# Designing a nanobody against 6-carboxy-5,6,7,8-tetrahydropterin synthase

The nanobody covers a helix and a neighbouring charged loop on 6-carboxy-5,6,7,8-tetrahydropterin synthase from Planctomycetota, a surface where arginines and acidic residues sit beside hydrophobic side chains. All structures and effects on binding here are computed, not measured.

Target sequence: MRPMYTVCVEARFSATHRVRLPGGELEPLHGHDWRVRAWFSRPELDDFGMVVDFECARAVLEGIARGWHHRNLNEERLFDDVEPTAERVARVVFEMLVSNGLDGVRRVEITEAPGCVAAYER

Starting nanobody: QVQLVESGGGLVQAEGSLRLSCLVSGDVKNVIFMGWYRQAPGKQREFVARIYADDDTEYADSVRGRFTISKDNSKKTLYLQMGSLQPEDTAVYYCRLLTSDEYWGQGTQVTVSS

Modelled complex:
Amino acid sequence: MRPMYTVCVEARFSATHRVRLPGGELEPLHGHDWRVRAWFSRPELDDFGMVVDFECARAVLEGIARGWHHRNLNEERLFDDVEPTAERVARVVFEMLVSNGLDGVRRVEITEAPGCVAAYER
Amino acid sequence: QVQLVESGGGLVQAEGSLRLSCLVSGDVKNVIFMGWYRQAPGKQREFVARIYADDDTEYADSVRGRFTISKDNSKKTLYLQMGSLQPEDTAVYYCRLLTSDEYWGQGTQVTVSS
């Protein structure tokens, strides 16, 4: 088992969504104050002693959050063929970080409500 | 300007195979995913498969195990290998690329005869 250095950055946004409930009914549109945490890990630090530049990682994550702030997630193109469950939001954020060159990301956590956390990790 | 051009469609008998290609031209940055979608006559467009920037993949339940999405970054080409084709797979197949913008190809017809 290999030791890893790990860091985390966080952003928040307010957005609405609706998803299909167990039993098949579609819930009413409703809003949450979402918290997003992205965890980065490396077995070896870079030449500056870092896992990732916090300013860069935070800026990218905050840009994602700002793009969804006061939006309806069901209207976003990233969710036009999947329901924006907290689990799906976590995966989409993960892939957006990778697409922005932050491929050291290992886990994204989405807090939909206090005590309700979904995550996507690789 | 980014453009997507599909090819490889055609007429095939049930249980047959086809390979679709989507050539991406232009400078493409910050790709979140590329994917295949299809639209049968009189139906809404539906998701078929997608591949993310880190090569992770997703498939619609109706094609899982029969279709394989892949890409070749050196050729700037997205592929869909379609096996065990059934008449229900008959549709126009579209390539999609998602960055901060969205791009679609013109579509290629796949017709599966019984």
């Amino acid at each position: 088992m290999r030791p890893m250095y790990t860091v985390c950055v966080e952003a928040r946004f307010s957005a609405t969504h609706r998803v299909r409930l167990p039993g098949g009914e579609l819930e009413p549109l409703h809003g949450h104050d979402w918290r997003v945490r992205a965890w980065f890990s490396r077995p070896e630090l870079d030449d500056f002693g870092m896992v990732v530049d916090f300013e860069c990682a935070r800026a990218v994550l905050e840009g994602i959050a700002r793009g969804w702030h006061h939006r309806n997630l069901n209207e976003e193109r990233l969710f036009d063929d999947v329901e924006p469950t907290a689990e799906r939001v976590a995966r989409v954020v993960f892939e957006m970080l990778v697409s922005n060159g932050l491929d050291g990301v290992r886990r994204v956590e989405i807090t939909e409500a206090p005590g309700c956390v979904a995550a996507y990790e690789r | 300007q980014v453009q997507l051009v599909e090819s490889g469609g055609g007429l095939v008998q049930a249980e047959g195979s086809l390979r679709l290609s989507c050539l991406v031209s232009g400078d493409v940055k910050n790709v979140i995913f590329m994917g295949w979608y299809r639209q049968a006559p009189g139906k809404q467009r539906e998701f078929v498969a997608r591949i993310y920037a880190d090569d992770d993949t997703e498939y619609a339940d109706s094609v899982r195990g029969r279709f394989t999405i892949s890409k070749d970054n050196s050729k700037k080409t997205l592929y869909l290998q379609m096996g065990s084709l059934q008449p229900e797979d008959t549709a126009v197949y579209y390539c999609r690329l998602l960055t901060s913008d969205e791009y679609w190809g013109q579509g290629t017809q796949v017709t599966v005869s019984s």

Numbering is sequential along each chain, not an antibody scheme. Every mutation is in the binder, whose binding loops are CDR1, CDR2 and CDR3. Each mutant is built from and compared with the current lead, the best design so far, and is carried forward only if it improves on it.

## CDR2 and CDR3 against the helix and loop

Imagine changing only tyrosine 52 to phenylalanine. How would predicted affinity compare with the starting design's?

Prediction: Much lower. In CDR2, Tyr52 rests against the target's Arg91 and Glu95, and the mutant has no reliable pose. Only a hydroxyl is removed, suggesting that it matters in these charged surroundings.

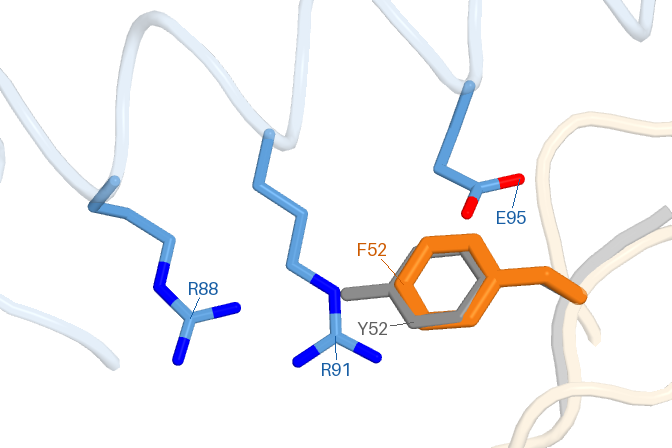
Tyrosine 52 (gray) to phenylalanine (orange), overlaid on the earlier pose, with target Arg88, Arg91 and Glu95 in blue. These views use one predicted model apiece and draw its polar contacts as dashes; the discussion ignores those that don't recur across predictions.

Which way does modelled affinity move with tyrosine 52 to methionine, leucine 98 to valine and aspartate 101 to tyrosine?

Prediction: Sharply downward. Besides Tyr52, this alters CDR3, where Leu98 meets target Leu78 and Asp101 grazes target Arg77. The mutant cannot be placed confidently, and no single mutation can be blamed.

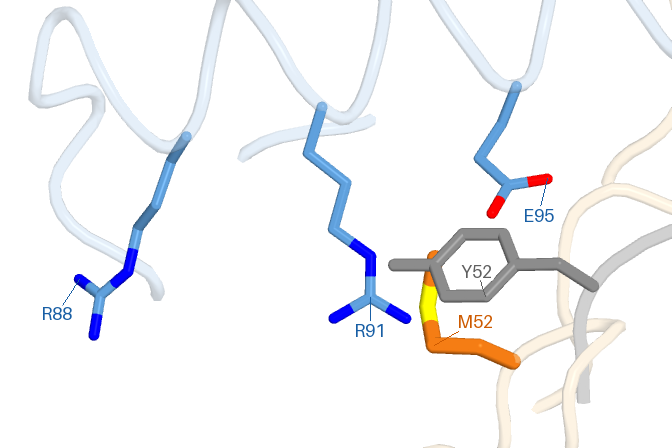
Tyrosine 52 to methionine, with target Arg88, Arg91 and Glu95.

Does aspartate 101 to arginine undermine the current lead's predicted binding?

Prediction: Yes, severely. Asp101 only brushes target Arg77, yet the mutant's pose is uncertain. Repulsion between the two arginines is a possible cause.

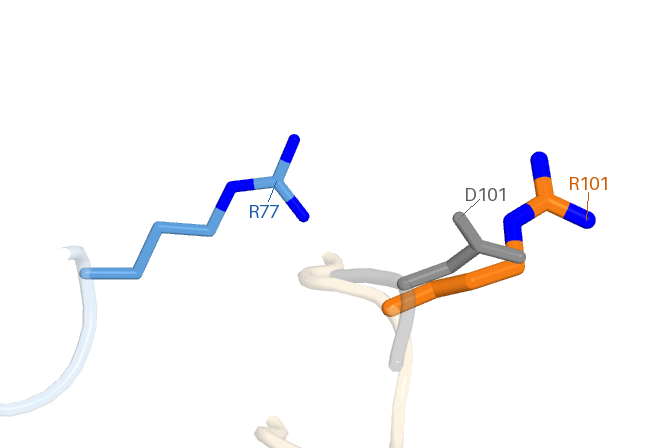
Aspartate 101 to arginine, with target Arg77.

Is the mutant with arginine 50 to histidine and threonine 57 to serine expected to bind more strongly?

Prediction: No, far more weakly. In CDR2, Arg50 forms a salt bridge with target Asp81, while Thr57 hardly reaches target Arg91. Shorter, mostly neutral histidine is unlikely to keep that bridge, but without a dependable pose the cause stays open.

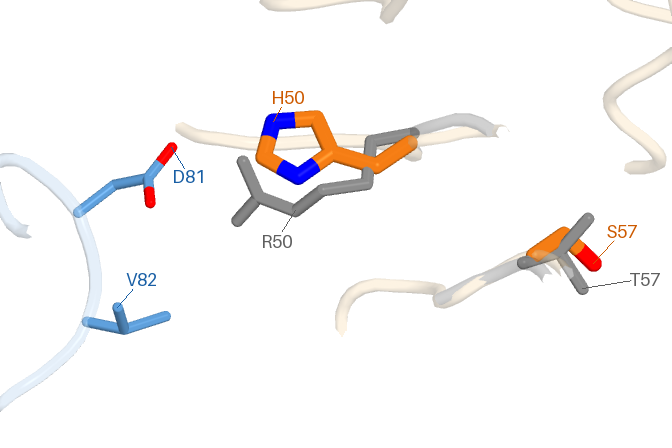
Arginine 50 to histidine and threonine 57 to serine, overlaid on the earlier pose, with target Asp81 and Val82.

Where do serine 100 to asparagine and glutamate 102 to aspartate leave predicted binding, relative to the current lead?

Prediction: Ahead, so this mutant becomes the lead. Position 100 has no lasting contact before or after. Asp102, like the longer glutamate, lies against target Arg77 and near the like charge of target Asp80. These contacts do not explain the gain.

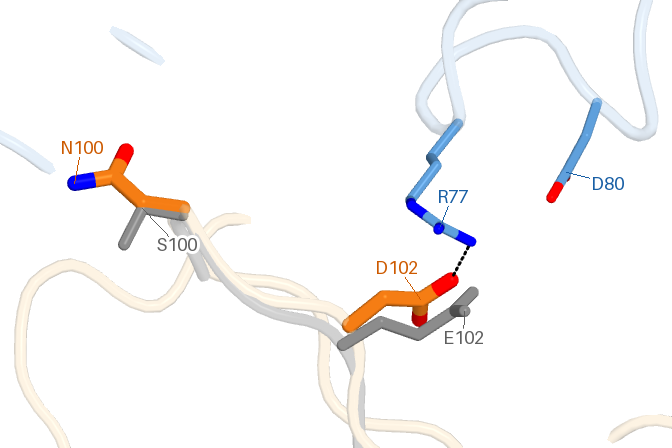
Serine 100 to asparagine and glutamate 102 to aspartate, with target Arg77 and Asp80.

## Around the target's Glu95

How does tyrosine 52 to tryptophan change computed affinity?

Prediction: It probably lowers it greatly. Tyr52 leans on target Glu95 in the current lead, and the mutant finds no convincing pose. The larger ring may fit poorly among its present CDR2 neighbours.

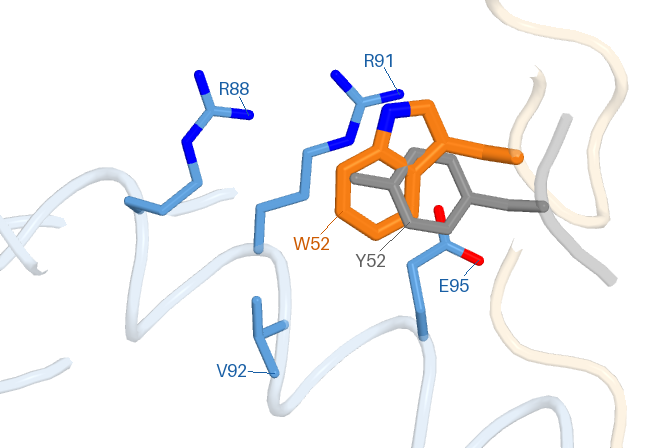
Tyrosine 52 to tryptophan, with target Arg88, Arg91, Val92 and Glu95.

Imagine combining phenylalanine 33 to threonine, arginine 50 to histidine and tyrosine 52 to phenylalanine. How would predicted affinity compare?

Prediction: Roughly unchanged, so the lead stays. Position 33 loses a faint touch on target Leu78, and position 50 its bridge to target Asp81. Phe52 contacts target Arg91 and Glu95, while CDR1 makes new contacts with target Met96, Ser99 and Asn100, perhaps compensating. Mutations from two unfavorable mutants are thus tolerated in different company.

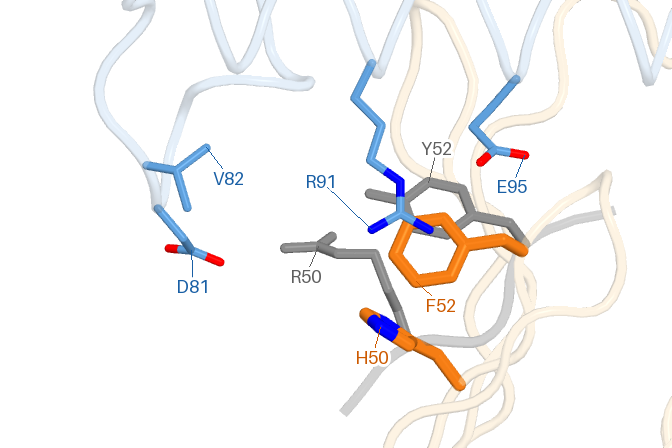
Tyrosine 52 to phenylalanine and arginine 50 to histidine, with target Asp81, Val82, Arg91 and Glu95.

In which direction do tyrosine 52 to histidine and aspartate 56 to threonine move modelled affinity?

Prediction: Steeply downward, with no trustworthy pose. The mutations replace the ring against target Glu95 and remove a charge that pairs with target Arg91 and Arg122. Either could contribute.

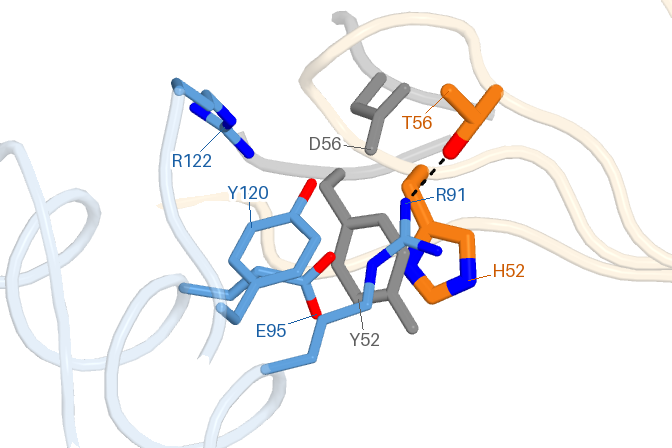
Tyrosine 52 to histidine and aspartate 56 to threonine, with target Arg91, Glu95, Tyr120 and Arg122.

Does tyrosine 52 to methionine, by itself, undermine predicted binding?

Prediction: No, it improves it greatly and gives a new lead. Met52 still rests on target Glu95, which gains backbone hydrogen bonds from the binder's Ala53 and Asp54. Binder Asp56 no longer sits near that like charge. A flexible side chain may let CDR2 settle better against the helix.

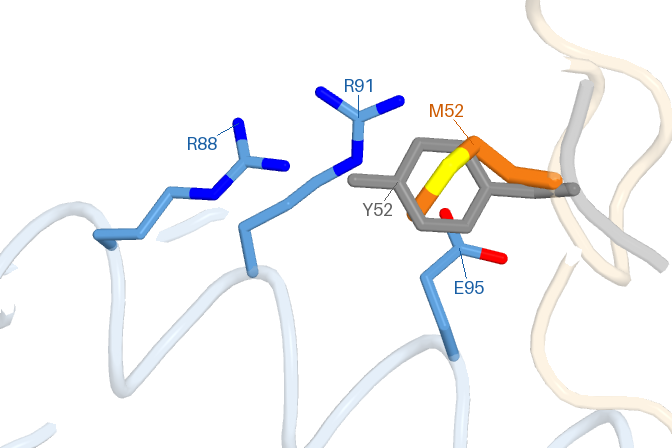
Tyrosine 52 to methionine, with target Arg88, Arg91 and Glu95.

## Salt bridges and the hydrophobic patch

Do arginine 50 to lysine, arginine 96 to tyrosine and aspartate 101 to histidine make a stronger predicted binder?

Prediction: No, a much weaker one, whose placement is unclear. In the lead, Arg50 and Arg96 pair with target Asp81 and Asp80, and Asp101 skims target Arg77. Tyrosine cannot form Arg96's salt bridge, a plausible cost that is not isolated here.

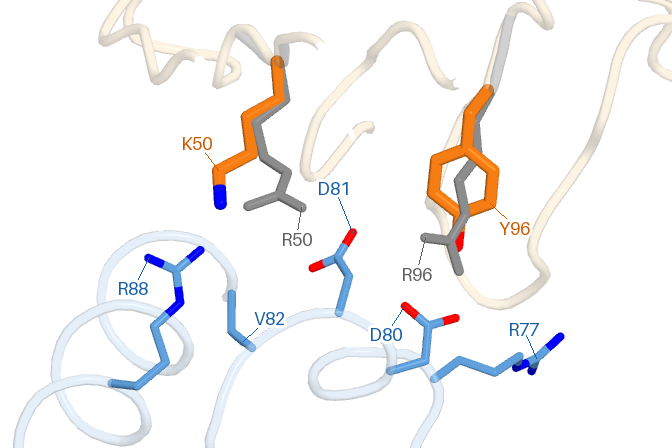
Arginine 50 to lysine and arginine 96 to tyrosine, overlaid on the earlier pose, with target Asp80, Asp81 and nearby residues.

Where does the mutant with isoleucine 32 to phenylalanine, alanine 53 to arginine and aspartate 102 to glutamine stand in modelled binding?

Prediction: Far behind, without a settled pose. In the lead, Ile32 of CDR1 nestles against target Leu78 and Met96, Ala53 against target Val98 and Ser99, and Asp102 against target Arg77. Extra bulk at 32 or 53 may crowd the helix.

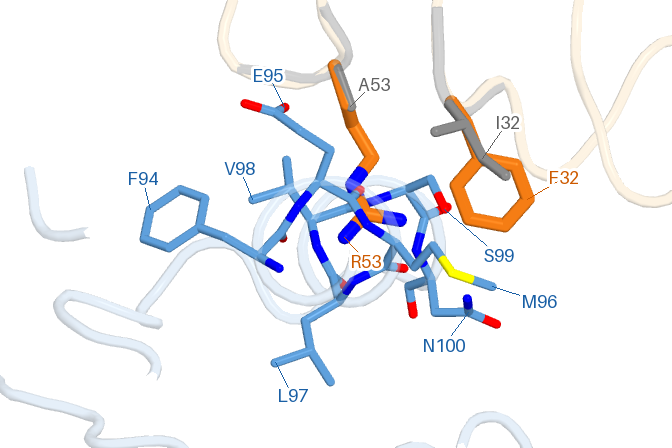
Isoleucine 32 to phenylalanine and alanine 53 to arginine, overlaid on the earlier pose, with target Phe94 through Asn100.

How do methionine 52 to tryptophan, aspartate 54 to serine and aspartate 56 to alanine change computed affinity?

Prediction: They probably raise it, and this becomes the lead. Trp52 covers target Arg91 as well as Glu95. Ser54 gives up some packing and a bridge to target Arg122, but replaces a like charge beside target Glu95 with a hydrogen bond. Ala56 loses a bridge to target Arg91. Since tryptophan alone fares badly in an earlier lead, smaller, neutral neighbours may be what accommodates it.

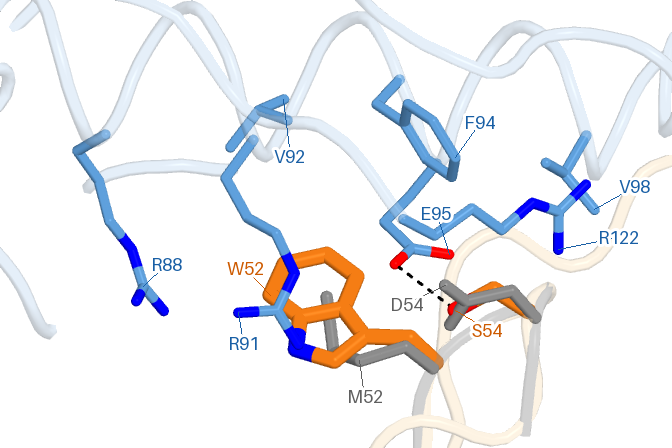
Methionine 52 to tryptophan and aspartate 54 to serine, with target residues including Arg91, Glu95 and Arg122.

Imagine the lead with isoleucine 32 to tryptophan, glutamate 58 to aspartate and leucine 98 to glutamate. How would predicted affinity compare?

Prediction: Far lower. Trp32 keeps the hydrophobic contacts and adds target Ser99. Glu98 trades packing on target Leu78 for a bridge to target Arg77, and the shorter Asp58 loses its bridge to target Arg91. The losses seem to outweigh the new contacts.

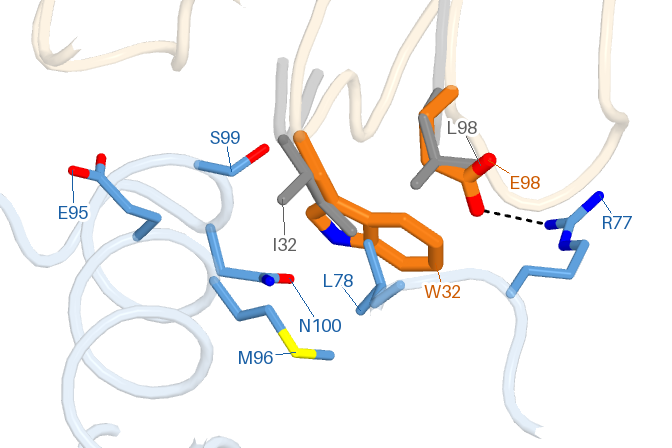
Isoleucine 32 to tryptophan and leucine 98 to glutamate, with target residues including Arg77, Leu78, Met96 and Ser99.

Which way does modelled affinity go with glutamate 58 to tyrosine and aspartate 101 to tyrosine?

Prediction: A long way down. Tyr58 loses the bridge to target Arg91 and merely grazes target Arg88, while position 101 loses its slight contact with target Arg77. A second drop involving Glu58 suggests its bridge matters, though neither mutant isolates it.

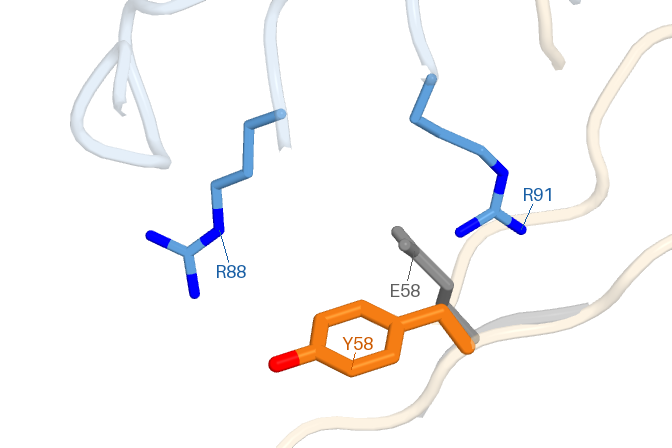
Glutamate 58 to tyrosine, with target Arg88 and Arg91.

Do isoleucine 32 to leucine, serine 54 to aspartate and arginine 96 to lysine undermine predicted binding?

Prediction: Yes, badly, leaving no credible pose. Asp54 restores a negative charge where serine bonds to target Glu95. The other mutations keep their chemistry but change shape, possibly disturbing the packing on target Leu78 and Met96 or the bridge to target Asp80.

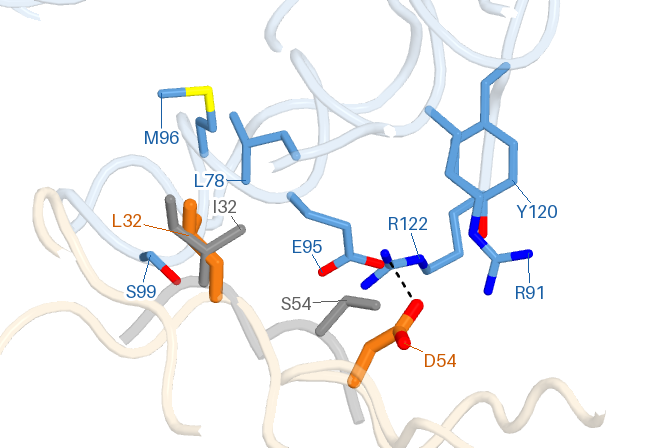
Serine 54 to aspartate and isoleucine 32 to leucine, with target residues including Leu78, Glu95 and Met96.

## Along CDR3 and CDR1

Is the threonine 99 to serine mutant expected to be a stronger binder?

Prediction: No, it binds about as well, and the lead stays. Neither side chain holds a steady target contact, so the missing methyl group probably matters little.

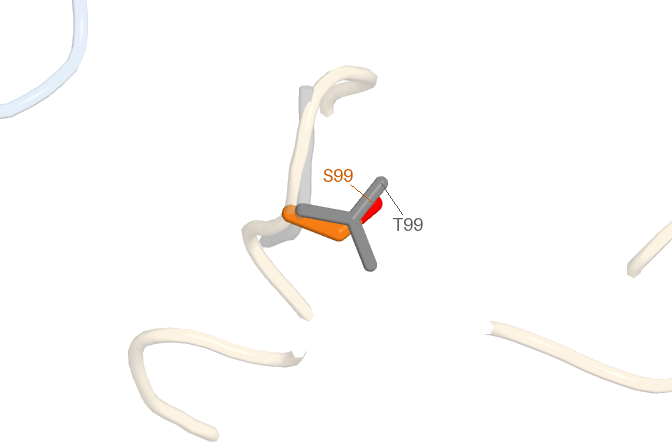
Threonine 99 to serine, with no target residue close enough to draw.

Where does leucine 98 to arginine stand in predicted binding?

Prediction: Behind the lead. Arg98 still lies against target Arg77 and Leu78, but brings a positive charge beside that arginine, a likely penalty. The binder's Phe47 also loses contact with target Asp81.

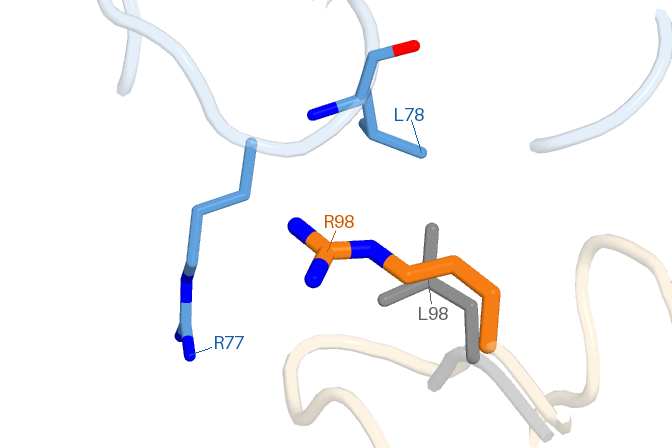
Leucine 98 to arginine, with target Arg77 and Leu78.

How does valine 31 to threonine change computed affinity?

Prediction: It probably leaves it unchanged, so it is not kept. Both similarly sized side chains scarcely reach target Ser99. Elsewhere, binder Asp102 gains a bridge to target Arg77 and binder Asn30 loses a hydrogen bond to target Ser99, changes that may cancel.

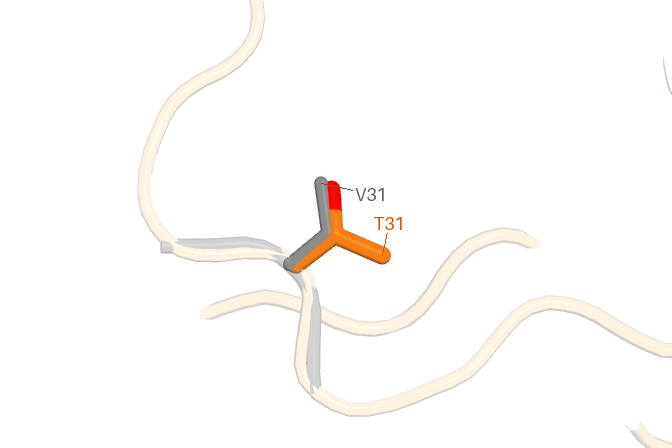
Valine 31 to threonine, with no target residue near enough to draw.

## The whole interface

The best design carries Trp52, Ser54, Ala56, Asn100 and Asp102, and is predicted to bind far better than the start.

Final sequence: QVQLVESGGGLVQAEGSLRLSCLVSGDVKNVIFMGWYRQAPGKQREFVARIWASDATEYADSVRGRFTISKDNSKKTLYLQMGSLQPEDTAVYYCRLLTNDDYWGQGTQVTVSS

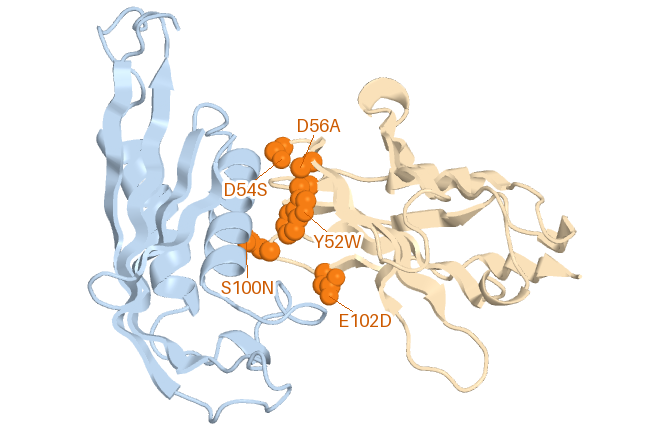
The final complex, with the target pale blue, the binder pale orange and the changed side chains as orange spheres.

Against the helix, the predictions favor a CDR2 that hydrogen-bonds to target Glu95 with little negative charge beside it. That means methionine at 52 or, better, tryptophan together with the small, neutral Ser54 and Ala56, while Ala53 stays small.

They also favor keeping hydrophobic Ile32 and Leu98 on target Leu78, and the salt bridges from Glu58 to target Arg91 and from Arg96 to target Asp80, though most of this evidence comes from combined mutations. The binder's Arg50 and framework Tyr37 and Phe47 hold target Asp81, although one combination tolerates losing the arginine.

The predictions discourage arginine at 98 or 101 near target Arg77, and swapping Tyr52 for phenylalanine or tryptophan with no accompanying change.